# Redesigning a minibinder against an RNA 2',3'-cyclic phosphodiesterase

The starting design was a helical, 77-residue minibinder that rested two helices and their connecting loop against RNA 2',3'-cyclic phosphodiesterase from an unclassified Nitrosopumilus.

Target sequence: MRVFVAAGITDAEVIGSIKRLQSELGIDARPVAPENLHFTLQFLGEIAEVSQVIEALRDIKFDAFDVALKGVGMFPGSGPPRTVWIGADDGGRLSGLAKSVEAALAPLGFCRDRPFVPHLTVFRVKKKAGKTRDKLDGMGSVSFGVQHVAQIKLKSSALNPEGSTYSDLWESGT

Starting binder: SDLEELERLIEEDEDIEFNLRSYYFDSVLPEDGGYREDEAPNVAKEALEVMRQKYKEDFDVSAEEFAELLKELFENQ

Backbone model:
């Protein structure tokens, strides 16, 4: 089972702003569906059972905070992009939460080898897409609203012929 | 060979290519982490089952062989 730790996107105004971007931008990319919008806090990969991960995640306590969704970027940062994402202007709070997740999961053998960079993927770029970078010029300060973060989730991803599907395995606060 | 047939099917079907490539990069080169080469065989195993299901063929190809194909197709473009 392939799993990751996430914070979901649930604010209706944020979702509306993202949908407007997705309909108006006119790039050779497929939009991410509203139900699949999330911040990945840590990707864990293929694991056989999740009970120990859930137990470790249950111990995490954090105060709820707001994330201002601001700016449009691409990954990779140069050359042909694979994804288009929205950034976070939150005073480092998502990074702090991701650190708490990494610390809780480190005894189970999970670690990251790169700094966490908060981002919300909104498009996946098609093979041989045209002038994607040119169409994103000047979007470094565009605002998409504020998402309140009060919960983390453990999610799975599975591949089927129609693409990836996500399922919620566990969520905090219940 | 069945590996050559898999390659051709992926190159000819934009939807399958897109879905496999997206899943491959999400798993092998996630945006929040470094390169995860050991995830490639796991992705290939899952992708191979998807190809068997979609085309209703038993493709006599190992997960390791398919992982090498996916790497060549997606990372060398």
């Amino acid at each position: 089972m392939r799993v990751f730790v996430a914070a979901g996107i649930t604010d209706a105004e944020v979702i509306g702003s993202i949908k407007r971007l997705q309909s108006e931008l006119g790039i050779d990319a497929r939009p991410v569906a509203p139900e699949n919008l999330h911040f990945t806090l840590q990707f864990l990969g293929e694991i056989a059972e999740v009970s120990q991960v859930i137990e470790a995640l249950r111990d995490i306590k954090f105060d709820a905070f707001d994330v201002a969704l601001k700016g449009v970027g691409m990954f990779p940062g140069s050359g042909p992009p694979r994804t288009v994402w929205i950034g976070a202007d939150d005073g480092g709070r998502l990074s702090g939460l991701a650190k708490s997740v990494e610390a809780a999961l480190a005894p189970l053998g999970f670690c990251r080898d790169r700094p966490f960079v908060p981002h919300l993927t909104v498009f996946r770029v098609k093979k041989k897409a045209g002038k994607t970078r040119d169409k994103l010029d000047g979007m470094g300060s565009v605002s998409f609203g504020v998402q309140h973060v009060a919960q983390i989730k453990l999610k799975s991803s599975a591949l089927n012929p129609e693409g990836s599907t996500y399922s919620d395995l566990w969520e905090s606060g219940t | 060979s069945d590996l050559e047939e898999l390659e051709r099917l992926i190159e000819e079907d934009e939807d399958i290519e897109f879905n496999l490539r997206s899943y491959y990069f999400d798993s092998v080169l996630p945006e929040d982490g470094g390169y995860r080469e050991d995830e490639a065989p796991n992705v290939a195993k899952e992708a191979l089952e998807v190809m068997r299901q979609k085309y209703k063929e038993d493709f006599d190809v190992s997960a390791e062989e398919f992982a090498e194909l996916l790497k060549e197709l997606f990372e060398n473009q």

The binder's helix 2 ran past the target's basic R30, R82, R124, K126 and K127 and its S157–G163 segment. The following loop reached target F43, F75 and H119, while helix 3 presented two glutamates to target R2.

All structures and outcomes here were computed, and no affinity was measured. Each step altered the current lead, the best design up to that point.

## 1. K54A

Binder K54, in helix 3, had no lasting contact with the target. With alanine there, computed binding fell sharply. The variant could not be placed reliably, and the contacts did not explain the loss. The lysine may have supported the binder's own fold.

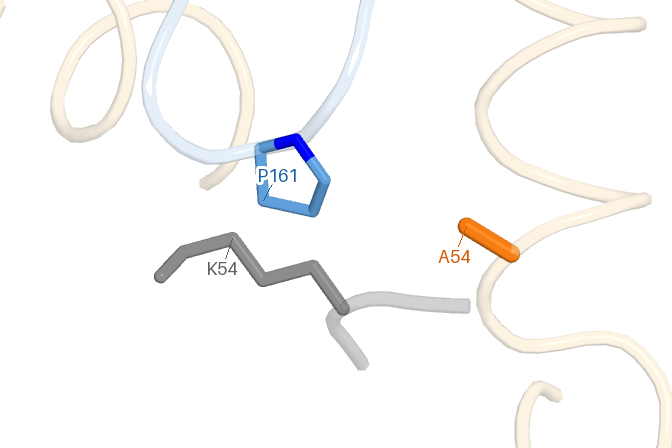
K54A near target P161, overlaid on the earlier pose, with the old side chain gray, the new one orange and the target blue. The close-ups each come from a single predicted structure, whose polar contacts are dashed; only those that persist from model to model count as bonds in the text.

## 2. D32E

The binder's loop residue D32 grazed target T40, L41, R112, R114 and H119. Lengthening it to glutamate left the prediction essentially level, and the change was set aside. E32 only brushed T40, R112 and R114, suggesting that the added reach found no firm partner.

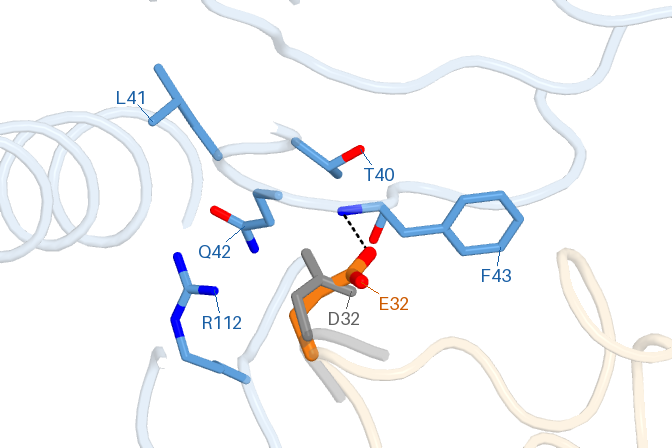
D32E beside target T40, L41, F43 and R112.

## 3. F18D

In helix 2, binder F18 lay against target R30, R124 and K126. The aspartate variant came out behind in the prediction. D18 kept R30 and K126 but lost R124, and a new salt bridge from binder E17 to target K127 did not compensate. A broad ring probably covered these long side chains better than a small carboxylate could.

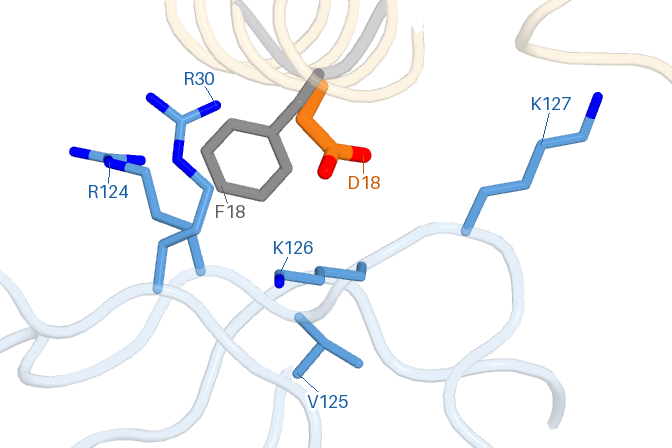
F18D among target R30, R124 and K126.

## 4. Q77E

The binder's last residue, Q77, leaned on target K127. Glutamate made no appreciable difference to computed binding and was not kept. E77 held no persistent contact, perhaps because the chain end was too mobile to sustain a salt bridge.

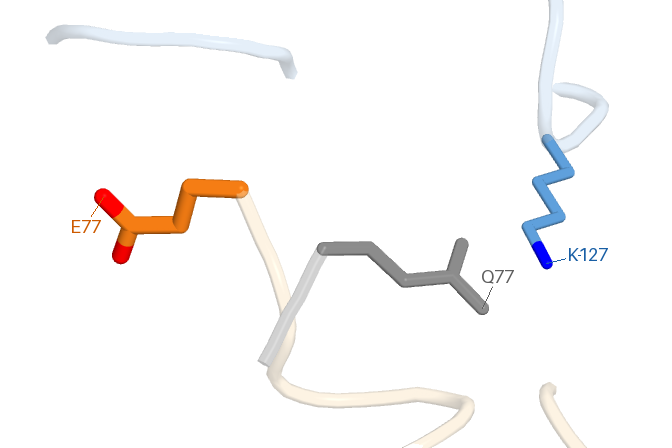
Q77E with target K127.

## 5. F25D

Binder F25, in helix 2, rested against target R82. Aspartate was predicted to stabilize the complex, and this variant became the current lead. D25 stayed against R82 and formed a salt bridge with it, the likely source of the gain. Hydrogen bonds also appeared from binder D26 to target Y166 and from the binder's F74 backbone to R82, although binder R21 now sat near that like-charged arginine.

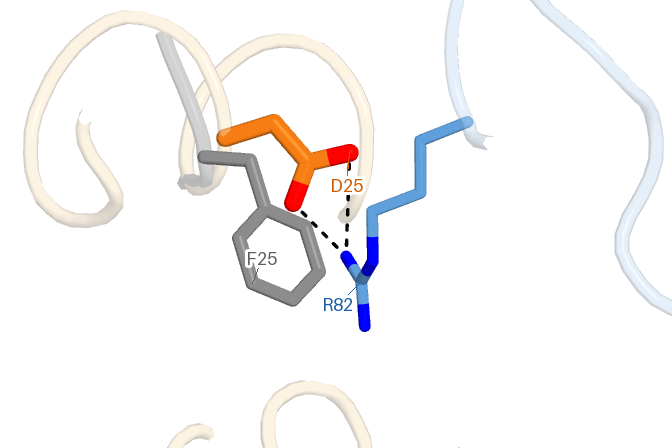
F25D with target R82.

## 6. L20I

Binder L20, also in helix 2, touched target L159. Its isomer isoleucine finished about even in the prediction, so leucine stayed. I20 met L159 only lightly, implying that a close fit here mattered little.

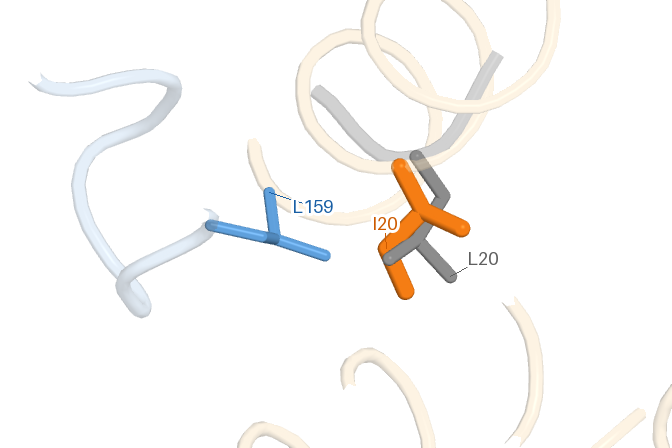
L20I beside target L159.

## 7. N42S

On helix 3, binder N42 sat against target E46. Computed binding went up with serine, and N42S joined F25D in the current lead. S42 formed a hydrogen bond to target R2. Its small hydroxyl side chain plausibly fitted beside an arginine already held by the binder's E39 and E46.

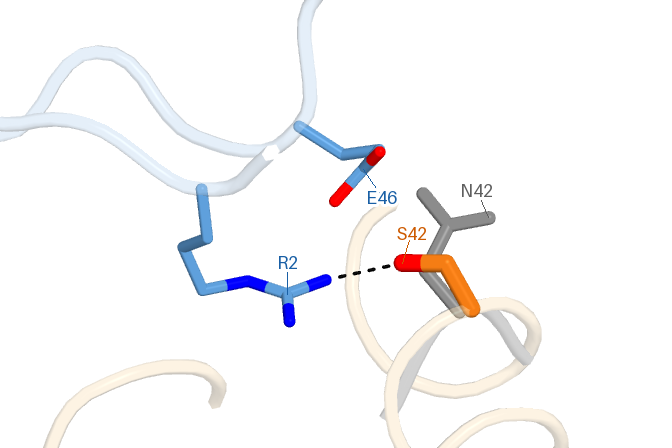
N42S with target R2 and E46.

## 8. D15N and E39Y

Binder D15, in helix 2, formed a salt bridge with target R30. Binder E39, in helix 3, formed another with target R2, touched F43 and G45, and hydrogen-bonded to the target's E46 backbone. Together, the changes came out far behind in the prediction.

N15 made a hydrogen bond to R30, while Y39 retained only F43 and G45. Removing two charge pairs probably caused the loss, but neither change was tested alone.

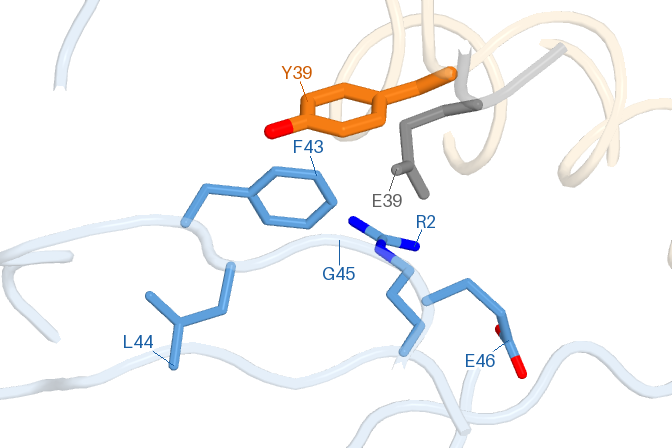
E39Y with target R2, F43, G45 and E46.

## 9. N19L

From helix 2, binder N19 hydrogen-bonded to the backbone of target P161 and E162 and touched G163. Leucine was predicted to destabilize the complex. L19 nestled against L159, P161 and G163, but its hydrocarbon side chain could not form hydrogen bonds. This target loop apparently preferred a polar partner for its backbone.

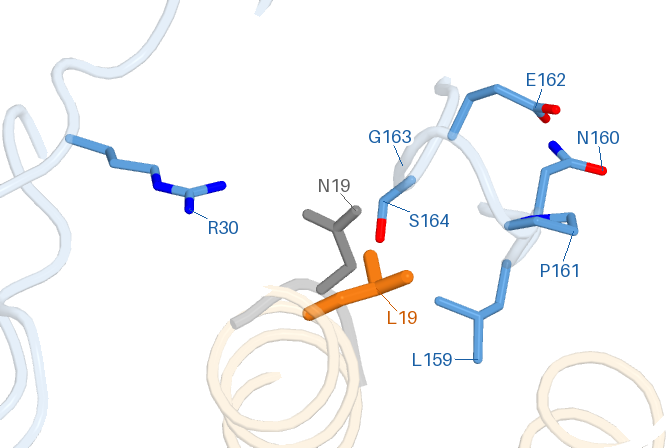
N19L beside target R30 and L159–S164.

## 10. D32G

In the current lead, the binder's loop residue D32 now touched target F75 and formed a salt bridge with R114. Computed binding held steady with glycine, which was not adopted. G32 merely skimmed target R114 and P115, so the bridge may have contributed little overall.

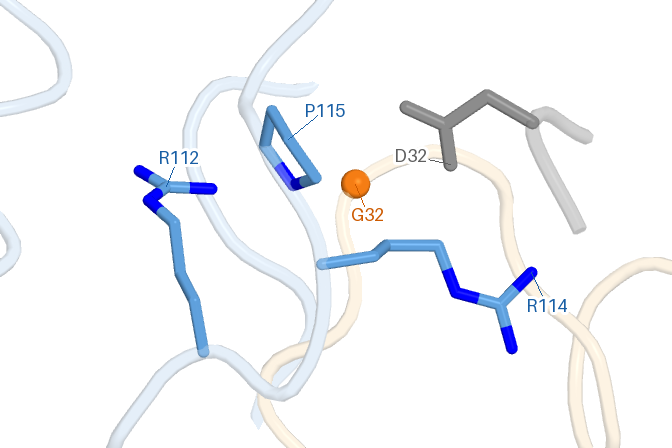
D32G near target R112, R114 and P115, with the old binder overlaid on the new pose.

## 11. R36I

In the same loop, binder R36 lay on target F43 and paired with D113. Isoleucine came out neither ahead nor behind in the prediction, and arginine remained. I36 had no stable partner, while binder P30 took up contact with F43, possibly offsetting the loss.

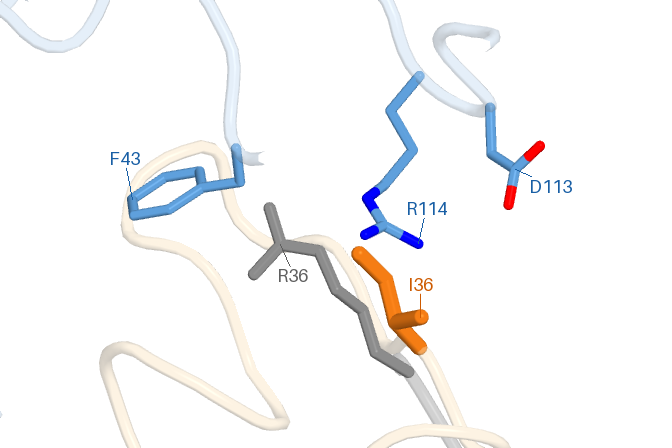
R36I with target F43, D113 and R114.

## 12. E31Y

The binder's loop residue E31 contacted target F75, T83 and H119, with hydrogen bonds to H119 and T121. Tyrosine left computed binding much the same, and the current lead stood. Y31 kept only F75. The glutamate's hydrogen bonds may have done little more than repay the cost of taking its charge out of water.

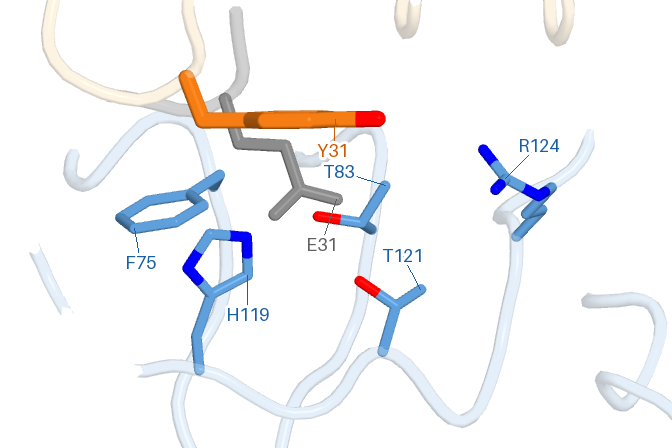
E31Y among target F75, T83, H119 and T121.

## 13. L20R and R21K

In helix 2, binder L20 by now only grazed target L159. Binder R21 hydrogen-bonded to the target's V125 backbone, touched K127 and lay near R82. The pair of changes was predicted to destabilize the complex severely.

No dependable placement emerged, so new contacts could not be assigned. Extra positive charge near a basic surface could have hurt, as could losing the hydrogen-bonding geometry of R21, but this step could not separate the two.

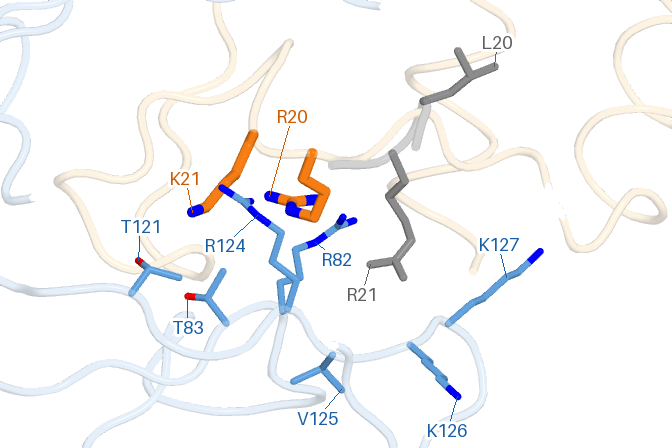
L20R and R21K overlaid on the earlier pose, with target R82, V125 and K127.

## 14. F18P

Binder F18 still lay across target R30, R124 and K126. With proline in its place, computed binding went down. P18 reached only R30, and binder D15 lost its salt bridge to that residue. Proline may have distorted helix 2, but since aspartate also fell behind, the missing aromatic surface was the simplest shared explanation.

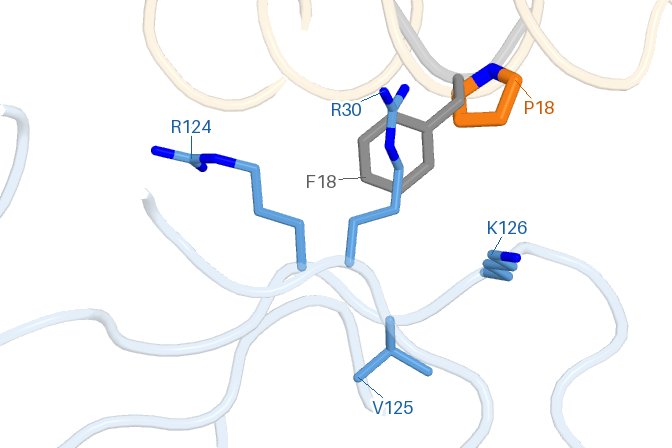
F18P with target R30, R124 and K126.

## 15. E31P and D32E

In the binder's loop, E31 contacted target F75, T83, H119 and T121, while D32 touched F75 and paired with R114. This combination came out ahead in the prediction and became the current lead.

P31 rested against target F75 and R82, and E32 against F75 and R114, without the salt bridge. Proline may have stiffened the loop in a useful shape. D32E alone had been neutral, but in an earlier design, and E31P was never tried alone, so the gain belonged to the pair.

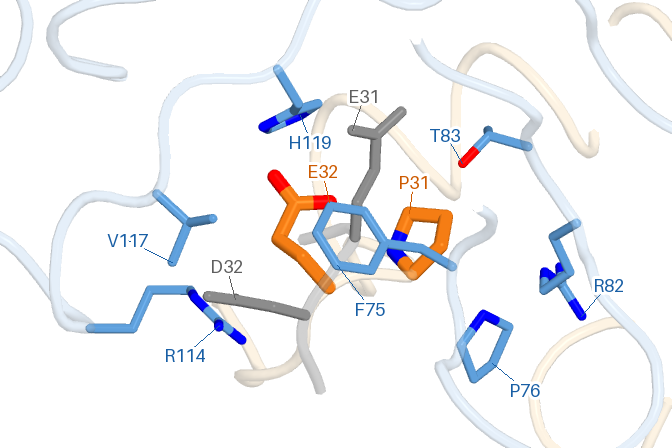
E31P and D32E with target F75, R82, R114 and H119.

## The final design and what the target wants

The best design overall carried F25D, E31P, D32E and N42S: SDLEELERLIEEDEDIEFNLRSYYDDSVLPPEGGYREDEAPSVAKEALEVMRQKYKEDFDVSAEEFAELLKELFENQ

It came out far ahead of the starting design in the prediction, with a confidently modelled interface.

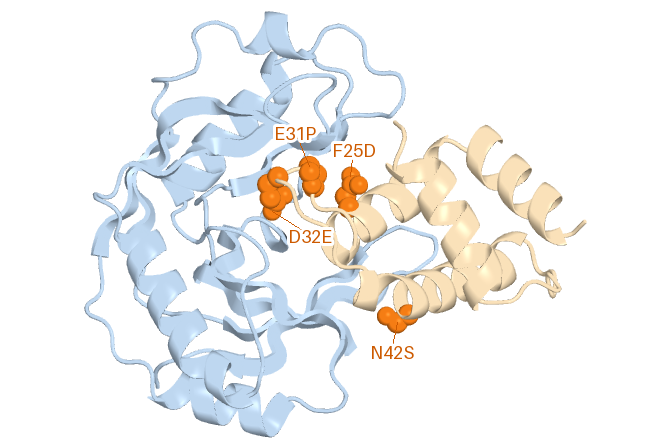
The final complex, with the target pale blue, the binder pale orange and side chains that differ from the start as orange spheres.

The predictions favored a binder that met the target's arginines with well-placed acids: D15 for R30, D25 for R82, D26 for R124, and binder E39 and E46 for R2, assisted by the small, polar S42. Charge alone was an incomplete guide, since replacing phenylalanine with aspartate raised computed binding at position 25 but lowered it at position 18, where the aromatic ring was preferred.

At binder position 19, they favored an amide able to bond to the target's backbone. Binder Y23 and V50 covered the surface around target L159, although neither was varied. The binder's loop tolerated single changes at 31, 32 and 36 and did best with P31 and E32 together.

The changes to avoid, by these predictions, were aspartate or proline at 18, leucine at 19, joint removal of the acids at 15 and 39, L20R combined with R21K, and alanine at 54, even though K54 made no lasting contact with the target.